The target is a lipoyl-binding domain-containing protein from Actinomycetes.

Target sequence: MKKTQTLEALAGGDAAQAVVTAWFKNEGDTVAAGEVLLEVEAEKSASEIESAHDGILSRIVAVVGDEVEIGDAIAEFEVSE

Starting antibody Fv, numbered sequentially along each chain (H: marks heavy-chain residues, L: light-chain residues, and target residues have no prefix): VH: EVQLVESGAEVKKPGASVKVSCKASGYTFTEYHIHWVRQAPGQRLEWMGWIHTLVSLTKYSQKFQDRVTITRDTSASTAYMELSSLRSEDTAIYYCARSLGERREGGIGKSSNALAYWGQGTLVTVSS VL: QSALTQPASVSGSPGQSITISCTGTSSDVGYGDSVSWFQQHPGKAPKLMLYDVSKRPSGVSSRFSGSKSGNTASLTISGLQAEDEADYYCSSSDSDNKHVFGGGTKLTVL

The predicted pose of the binder on its target:
């Protein structure tokens, strides 16, 4: 079953967008909910984004260097039913 | 109006370095990538690298990564490309370009290789 | 990274349609939908004609269209006009968000 994770919040409260600065997992990796997946940076803050799912990280939607806003898709997962 | 204005033509000797500037106006400088692309006379376009100006994050072409440095000065809304250890084959027009920045369908960020805005090009001549 | 493969030249008569191919790998053209096409007239900077495979920026004629299948993208120009005579380049980002241009195609309009 496919699940999509979106960017839900940024440190600093009101940042409009951020840049993906690092990924700590690869496509195909098994991840647990709460594991750190990536880092994003807004103008004055950085946030580590944790997995919302237990499963396989099947697609990195927002790659390093991409601009992202709250609501943007960042990852896809294959999860058990 | 989005504009990118590059520094003037340069003549260099082999072994020297060159630093080309790209002054941006008409938009928020920190929201977009600036790319550097070169074209030798009669040759194809070659991508050299990009910088995302918000955080000075860079990616370089493998061909140039040992000799190119891309930087920016946000207070001057200016990006720079420095190419070191110049050779005669580095004779080319060097362009800066900004991505279109239009969001992709489905909320998947902006297209980073949709290079809609280009500088006028800077001719760098490397001669002995 | 090797240049994306384009034919060196194509030609057509006014009013005809032509197609230019751009072949890469599963790591670039085949990886995502980040293919762009550029038109370049002599002495000028490139002009963006298509992005994200098939999208046209504002001000670009609907005669320009794009598609992709697997590792090959295509630019189609319908209703050829004399001003379409130019060099055409494709580009793609790869899985590491590095970029690559094609080798270029010279379009001649008879």
């Amino acid at each position: 079953m496919k699940k999509t994770q979106t960017l839900e919040a940024l440190a600093g409260g009101d940042a409009a967008q951020a840049v993906v600065t690092a990924w700590f997992k690869n496509e195909g990796d098994t991840v647990a909910a709460g594991e750190v997946l990536l880092e994003v940076e807004a103008e004055k803050s950085a946030s580590e984004i944790e997995s919302a799912h237990d499963g396989i990280l099947s697609r990195i939607v927002a790659v390093v260097g991409d601009e992202v806003e709250i609501g943007d898709a960042i990852a896809e997962f294959e999860v058990s039913e | 109006e989005v504009q990118l204005v590059e520094s003037g033509a340069e003549v260099k000797k082999p072994g020297a370095s060159v630093k080309v500037s790209c002054k941006a106006s008409g938009y928020t400088f920190t929201e977009y990538h600036i790319h550097w692309v070169r074209q030798a006379p009669g040759q194809r376009l070659e991508w050299m690298g990009w910088i995302h100006t918000l955080v000075s994050l860079t990616k370089y072409s493998q061909k140039f990564q040992d000799r190119v440095t891309i930087t920016r000065d946000t207070s001057a809304s200016t990006a720079y490309m420095e190419l070191s250890s110049l050779r005669s084959e580095d004779t080319a027009i060097y362009y800066c370009a900004r991505s279109l920045g239009e969001r992709r369908e489905g909320g998947i960020g902006k297209s980073s290789n949709a290079l809609a805005y280009w500088g006028q090009g800077t001719l760098v001549t490397v001669s002995s | 990274q090797s240049a994306l493969t384009q034919p060196a030249s194509v030609s057509g008569s006014p009013g005809q349609s032509i197609t230019i191919s751009c072949t890469g790998t599963s790591s670039d053209v085949g990886y995502g939908d980040s293919v762009s096409w550029f038109q370049q007239h002599p002495g000028k900077a490139p002009k963006l004609m298509l992005y994200d495979v098939s999208k046209r920026p504002s001000g670009v004629s609907s005669r320009f269209s794009g598609s992709k299948s697997g590792n090959t993208a295509s630019l189609t120009i319908s209703g050829l006009q004399a001003e379409d005579e130019a060099d055409y380049y494709c580009s793609s980002s790869d899985s590491d968000n590095k970029h690559v241009f094609g080798g270029g195609t010279k379009l001649t309009v008879l």

All structures and outcomes here are computed, not measured.

## Variant 1: H:31 and H:103

What does H:Glu31→Tyr/H:Arg103→Leu do to the starting design, our first template?

Prediction: The modelled interface deteriorates sharply, and the variant cannot be placed reliably. H:Glu31 only grazes Gln17 and Glu67, but H:Arg103, in CDR-H3, forms salt bridges with Glu69 and Asp72. Leucine cannot pair with these acids, which is the likelier problem.

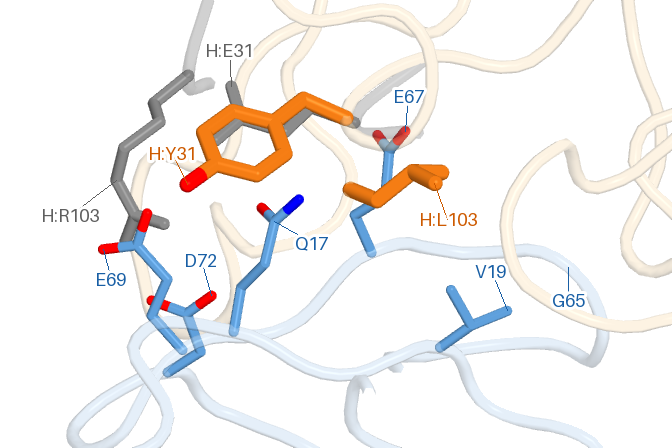
H:Arg103→Leu/H:Glu31→Tyr overlaid on the template pose near Gln17, Glu67, Glu69 and Asp72, with old side chains gray, new ones orange and target residues blue. Here and below, any dashes link polar atoms that lie close in one sampled model; some don't hold up in repeat predictions, and the text doesn't count them.

## Variant 2: H:55 and H:108

How does H:Val55→Ser/H:Ile108→Ala fare?

Prediction: Predicted binding is much weaker, with no dependable pose. In the template, H:Val55 of CDR-H2 rests against Glu41 and H:Ile108 against Val61. Both replacements remove nonpolar surface that may help seat the loops.

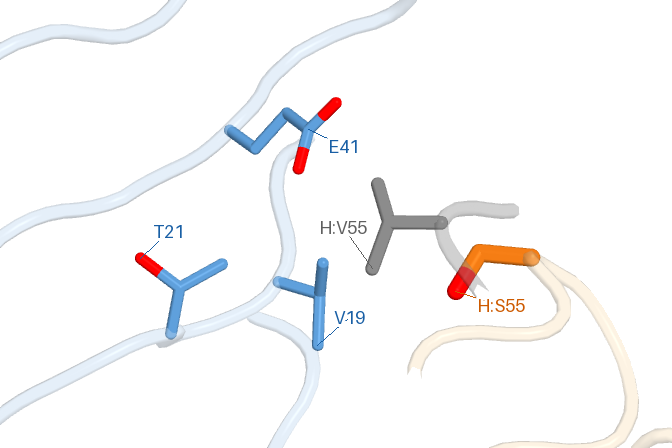
H:Val55→Ser beside Val19, Thr21 and Glu41.

## Variant 3: H:52, H:107 and L:31

What follows from H:His52→Lys/H:Gly107→Asp/L:Tyr31→Gly?

Prediction: The combination is computed to be highly unfavorable, and its placement is uncertain. H:His52 lies against Val19 and hydrogen-bonds to Glu67, H:Gly107 bonds backbone to backbone with Ala73, and L:Tyr31 is peripheral. Lysine may fit poorly in the ring's place, or aspartate may be repelled by this acidic surface.

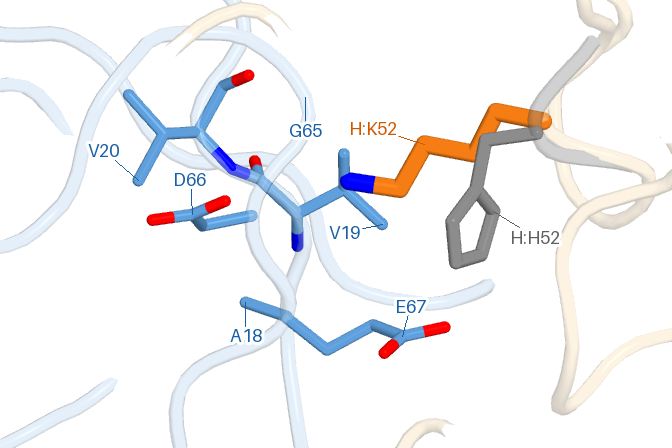
H:His52→Lys overlaid on the template pose near Val19, Asp66 and Glu67.

## Variant 4: H:103 and H:110

What is the effect of H:Arg103→Lys/H:Lys110→Asn?

Prediction: Predicted affinity is lower. The pose shifts, and H:Lys103 reaches Asp72 but not Glu69, suggesting that arginine's broad charged group spans these acids better. H:Asn110 hydrogen-bonds to Val61, Asp66 and Glu67, where lysine made little contact, but H:Leu54 leaves Ala42 and Glu43.

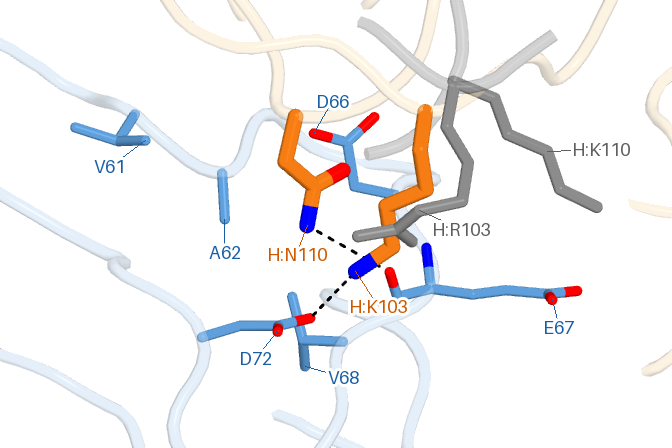
H:Lys110→Asn/H:Arg103→Lys near Val61, Asp66, Glu67 and Asp72, with the template overlaid on the new pose.

## Variant 5: H:33 and H:110

And H:His33→Asn/H:Lys110→Leu?

Prediction: The modelled interface deteriorates. H:Asn33 preserves the hydrogen bond to the Gly65 backbone, and H:Leu110 settles against Val61, Ala62, Val68 and Asp72. However, L:Asn97 loses its bond to the Val64 backbone, and removing a positive charge near so many acids may also cost something.

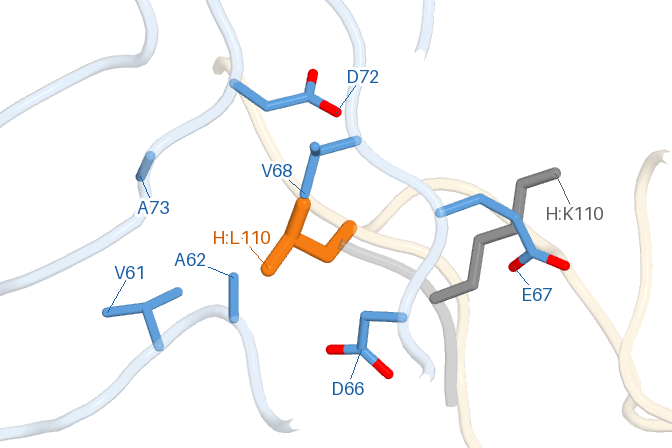
H:Lys110→Leu near Val61, Ala62, Val68 and Asp72, with the template overlaid on the new pose.

## Variant 6: H:31, H:110 and L:95

What happens with H:Glu31→Thr/H:Lys110→Arg/L:Ser95→Arg?

Prediction: Predicted binding is stronger, and this becomes the template. H:Arg110 makes a salt bridge with Asp66 that lysine lacked. In CDR-L3, where serine only brushed Val63, L:Arg95 lies against it and hydrogen-bonds to Asn26 and the backbones of Lys25 and Val64. H:Thr31 stays marginal but removes a negative charge. All three plausibly suit an acidic target, though their contributions cannot be separated.

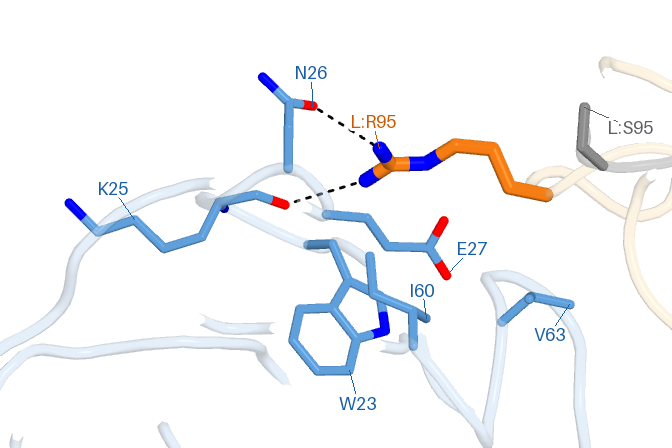
L:Ser95→Arg among Lys25, Asn26, Glu27 and Val63.

## Variant 7: H:50 and L:96

What comes of H:Trp50→Phe/L:Asp96→Glu?

Prediction: The modelled interface improves, giving a new template. The replaced residues hardly explain it: H:Phe50 touches Gly65 less than tryptophan did, and L:96 still only skims Val64. Nearby, L:Arg95 gains a salt bridge with Glu27 and L:Asn97 meets Gly65, so the smaller ring may let CDR-L3 settle differently.

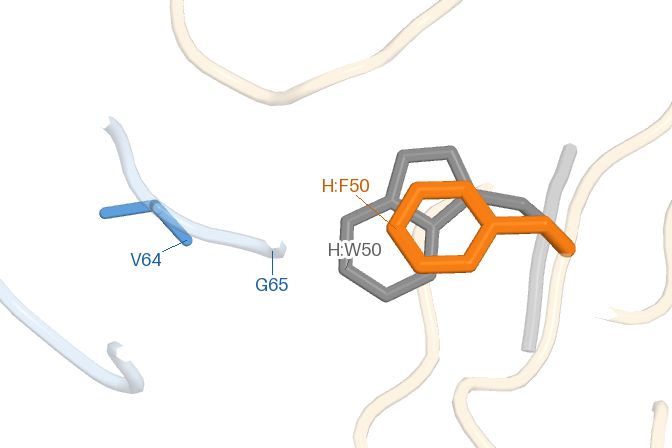
H:Trp50→Phe next to Val64 and Gly65.

## Variant 8: H:54, H:111 and L:95

How does the template respond to H:Leu54→Phe/H:Ser111→His/L:Arg95→Gln?

Prediction: Predicted affinity is lower, so the template stands. H:Phe54 trades leucine's contact with Val19 for Ala42, and neutral L:Gln95 gives up the Glu27 salt bridge. These losses may outweigh the new hydrogen bond from H:His111 to Glu69.

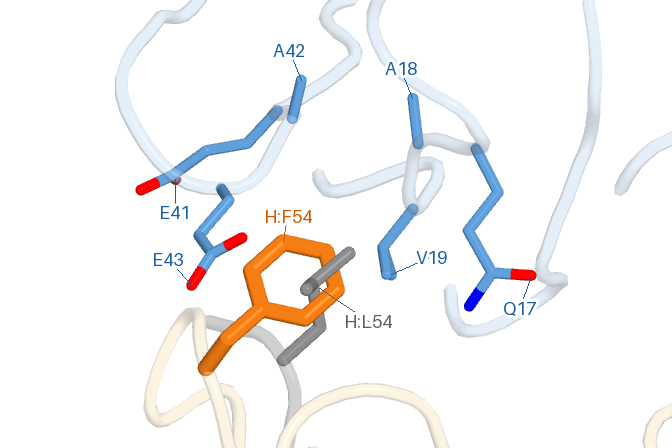
H:Leu54→Phe near Val19, Ala42 and Glu43.

## Variant 9: L:31 and L:95

What about L:Tyr31→Gly/L:Arg95→Gln?

Prediction: This pair is computed to be unfavorable. Glycine gives up tyrosine's light touch on Ile60 and Val63. L:Gln95 hydrogen-bonds to Glu27 instead of pairing charges, and H:Arg110 loses its salt bridge with Asp66. Both glutamine variants hint that the charge at L:95 is useful.

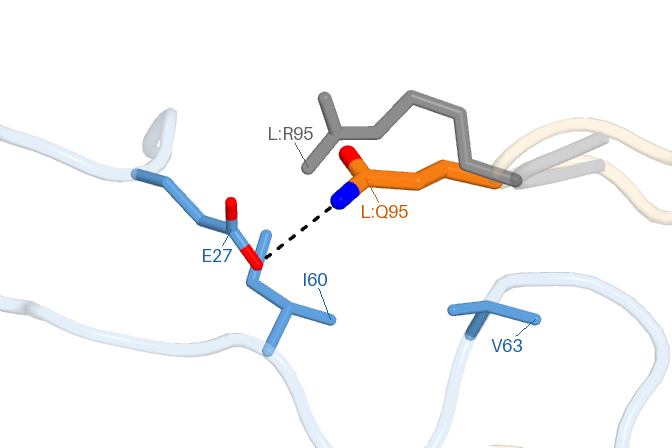
L:Arg95→Gln near Glu27, Ile60 and Val63.

## Variant 10: H:110 and L:31

What does H:Arg110→Tyr/L:Tyr31→Arg bring?

Prediction: Predicted binding is far weaker. H:Tyr110 only grazes Asp66 and Glu67, and L:Arg31 finds no lasting partner. H:Arg104 takes over the salt bridge with Asp66, apparently without compensating. Where an arginine sits seems to matter more than overall charge.

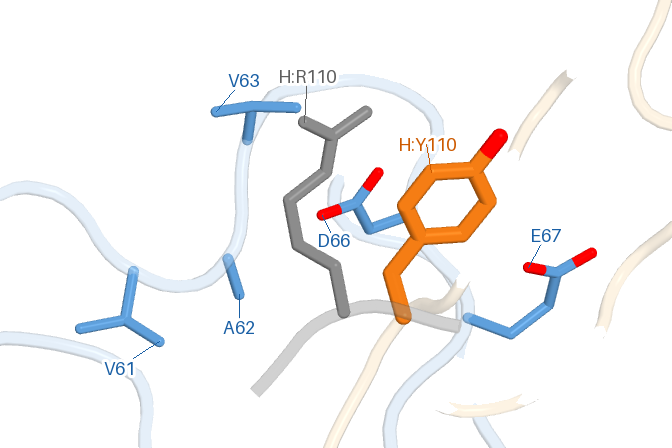
H:Arg110→Tyr beside Asp66 and Glu67.

## Variant 11: H:55 and L:97

How does H:Val55→Ser/L:Asn97→Gly turn out?

Prediction: The modelled interface deteriorates severely, leaving no trustworthy pose. In the template, H:Val55 covers Val19 and Glu41, while L:Asn97 hydrogen-bonds to Asp66 and the Val64 backbone. Serine offers less nonpolar surface and glycine has no amide side chain, so either could be responsible.

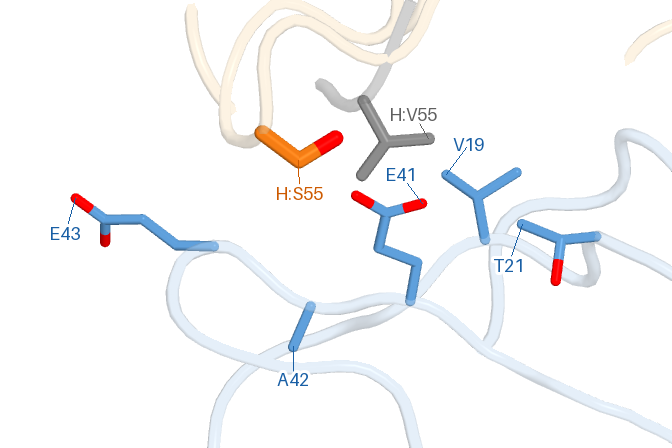
H:Val55→Ser near Val19 and Glu41.

## Variant 12: H:103, H:110 and L:95

What results from H:Arg103→Tyr/H:Arg110→His/L:Arg95→Gly?

Prediction: Predicted affinity is far lower, and the binding mode is unresolved. These arginines pair with Glu69 and Asp72, with Asp66, and with Glu27, respectively. Largely uncharged replacements presumably forfeit all those attractions at once.

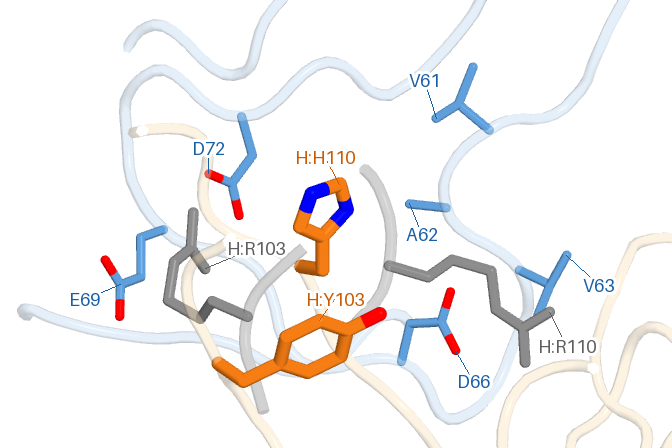
H:Arg110→His/H:Arg103→Tyr overlaid on the template pose near Asp66, Glu69 and Asp72.

## Variant 13: H:103 and L:31

Where does H:Arg103→Glu/L:Tyr31→Met lead?

Prediction: The pair is computed to be strongly unfavorable, with no reliable placement. L:Tyr31 contributes little contact, so suspicion falls on the charge reversal at H:103, where glutamate would be expected to repel Glu69 and Asp72.

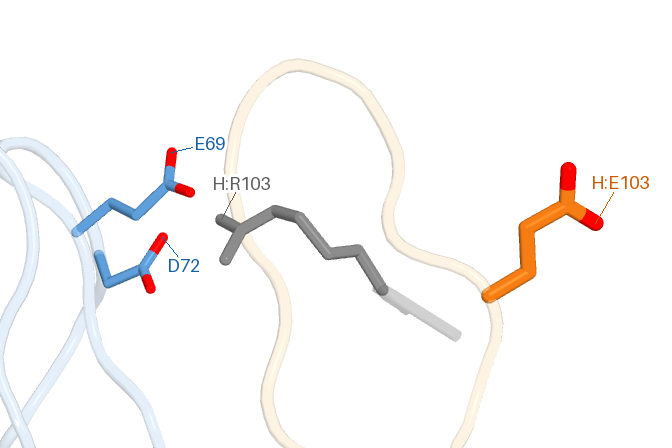
H:Arg103→Glu with Glu69 and Asp72.

## Variant 14: H:54, H:109 and L:97

What is the outcome of H:Leu54→Met/H:Gly109→Ile/L:Asn97→Tyr?

Prediction: Predicted binding is much weaker. H:Met54 keeps Val19 but exchanges Glu43 for Gln17 and Ala18. L:Tyr97 still bonds to Asp66 but loses the Val64 backbone. H:Ile109, like glycine, makes little contact, though its branched side chain may constrain CDR-H3.

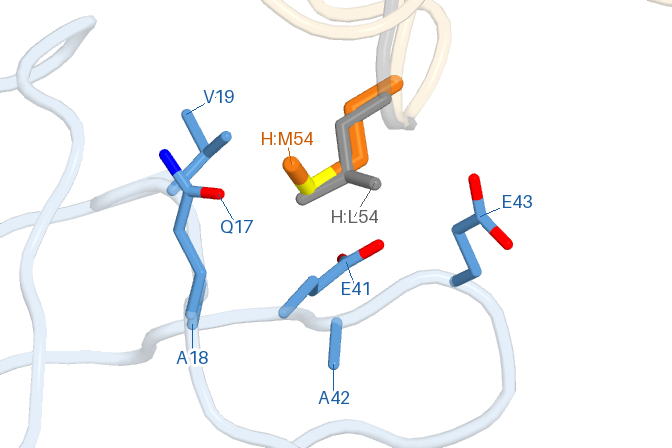
H:Leu54→Met among Gln17, Ala18, Val19 and Glu43.

## Variant 15: H:33 and H:99

What does H:His33→Pro/H:Ser99→Thr do?

Prediction: Predicted affinity is higher, and both replacements are kept. H:Pro33 loses the hydrogen bond to Gly65 and only brushes Glu67, while H:99 has no steady target contact before or after. The backbone of H:Thr31 gains a bond to Gln17. Proline may favor a useful CDR-H1 shape, but the contacts leave the cause open.

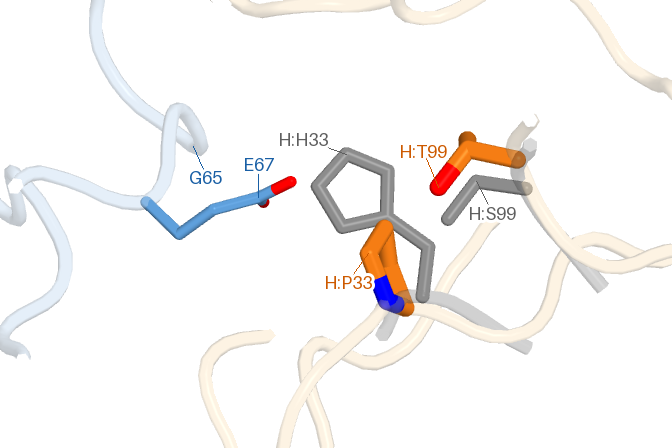
H:His33→Pro/H:Ser99→Thr with Gly65 and Glu67.

## What the target wants

Variant 15 is the best design overall. It carries the replacements of variants 6, 7 and 15, and its confidently modelled interface is greatly improved over the start.

Final sequence: VH: EVQLVESGAEVKKPGASVKVSCKASGYTFTTYPIHWVRQAPGQRLEWMGFIHTLVSLTKYSQKFQDRVTITRDTSASTAYMELSSLRSEDTAIYYCARTLGERREGGIGRSSNALAYWGQGTLVTVSS VL: QSALTQPASVSGSPGQSITISCTGTSSDVGYGDSVSWFQQHPGKAPKLMLYDVSKRPSGVSSRFSGSKSGNTASLTISGLQAEDEADYYCSSSDRENKHVFGGGTKLTVL

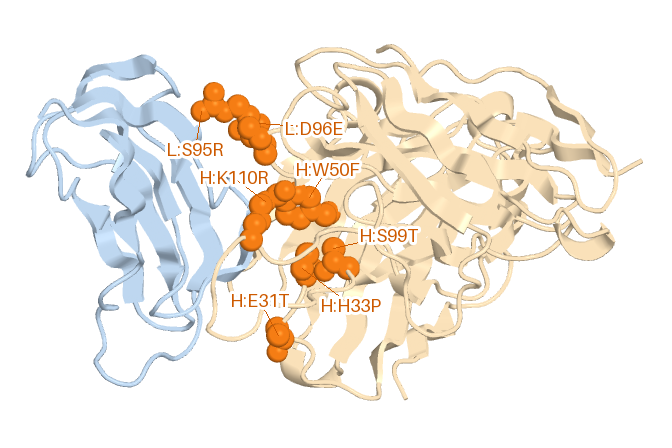
The final complex, with the target pale blue, the binder pale orange and side chains that differ from the start as orange spheres.

Because replacements always came in groups, preferences at single positions are inferences. The predictions chiefly favor well-placed arginines: H:Arg103 against Glu69 and Asp72, and H:Arg110 against Asp66. They also favor L:Arg95, which in the final model bonds to Asn26 and the Val64 backbone rather than Glu27.

Around Val19, they favor aliphatic side chains at H:54 and H:55, with H:His52 bonding to Glu67 and H:Tyr32 resting against it. Along Val64 to Asp66, they favor the compact amide of L:Asn97. The large ring of H:Trp50 and the hydrogen bond from H:His33 appear dispensable.

The predictions argue against removing or reversing the arginines' charges, shrinking H:Val55 to serine, or replacing L:Asn97 with glycine or tyrosine. They also discourage trading these established interactions for extra contacts elsewhere.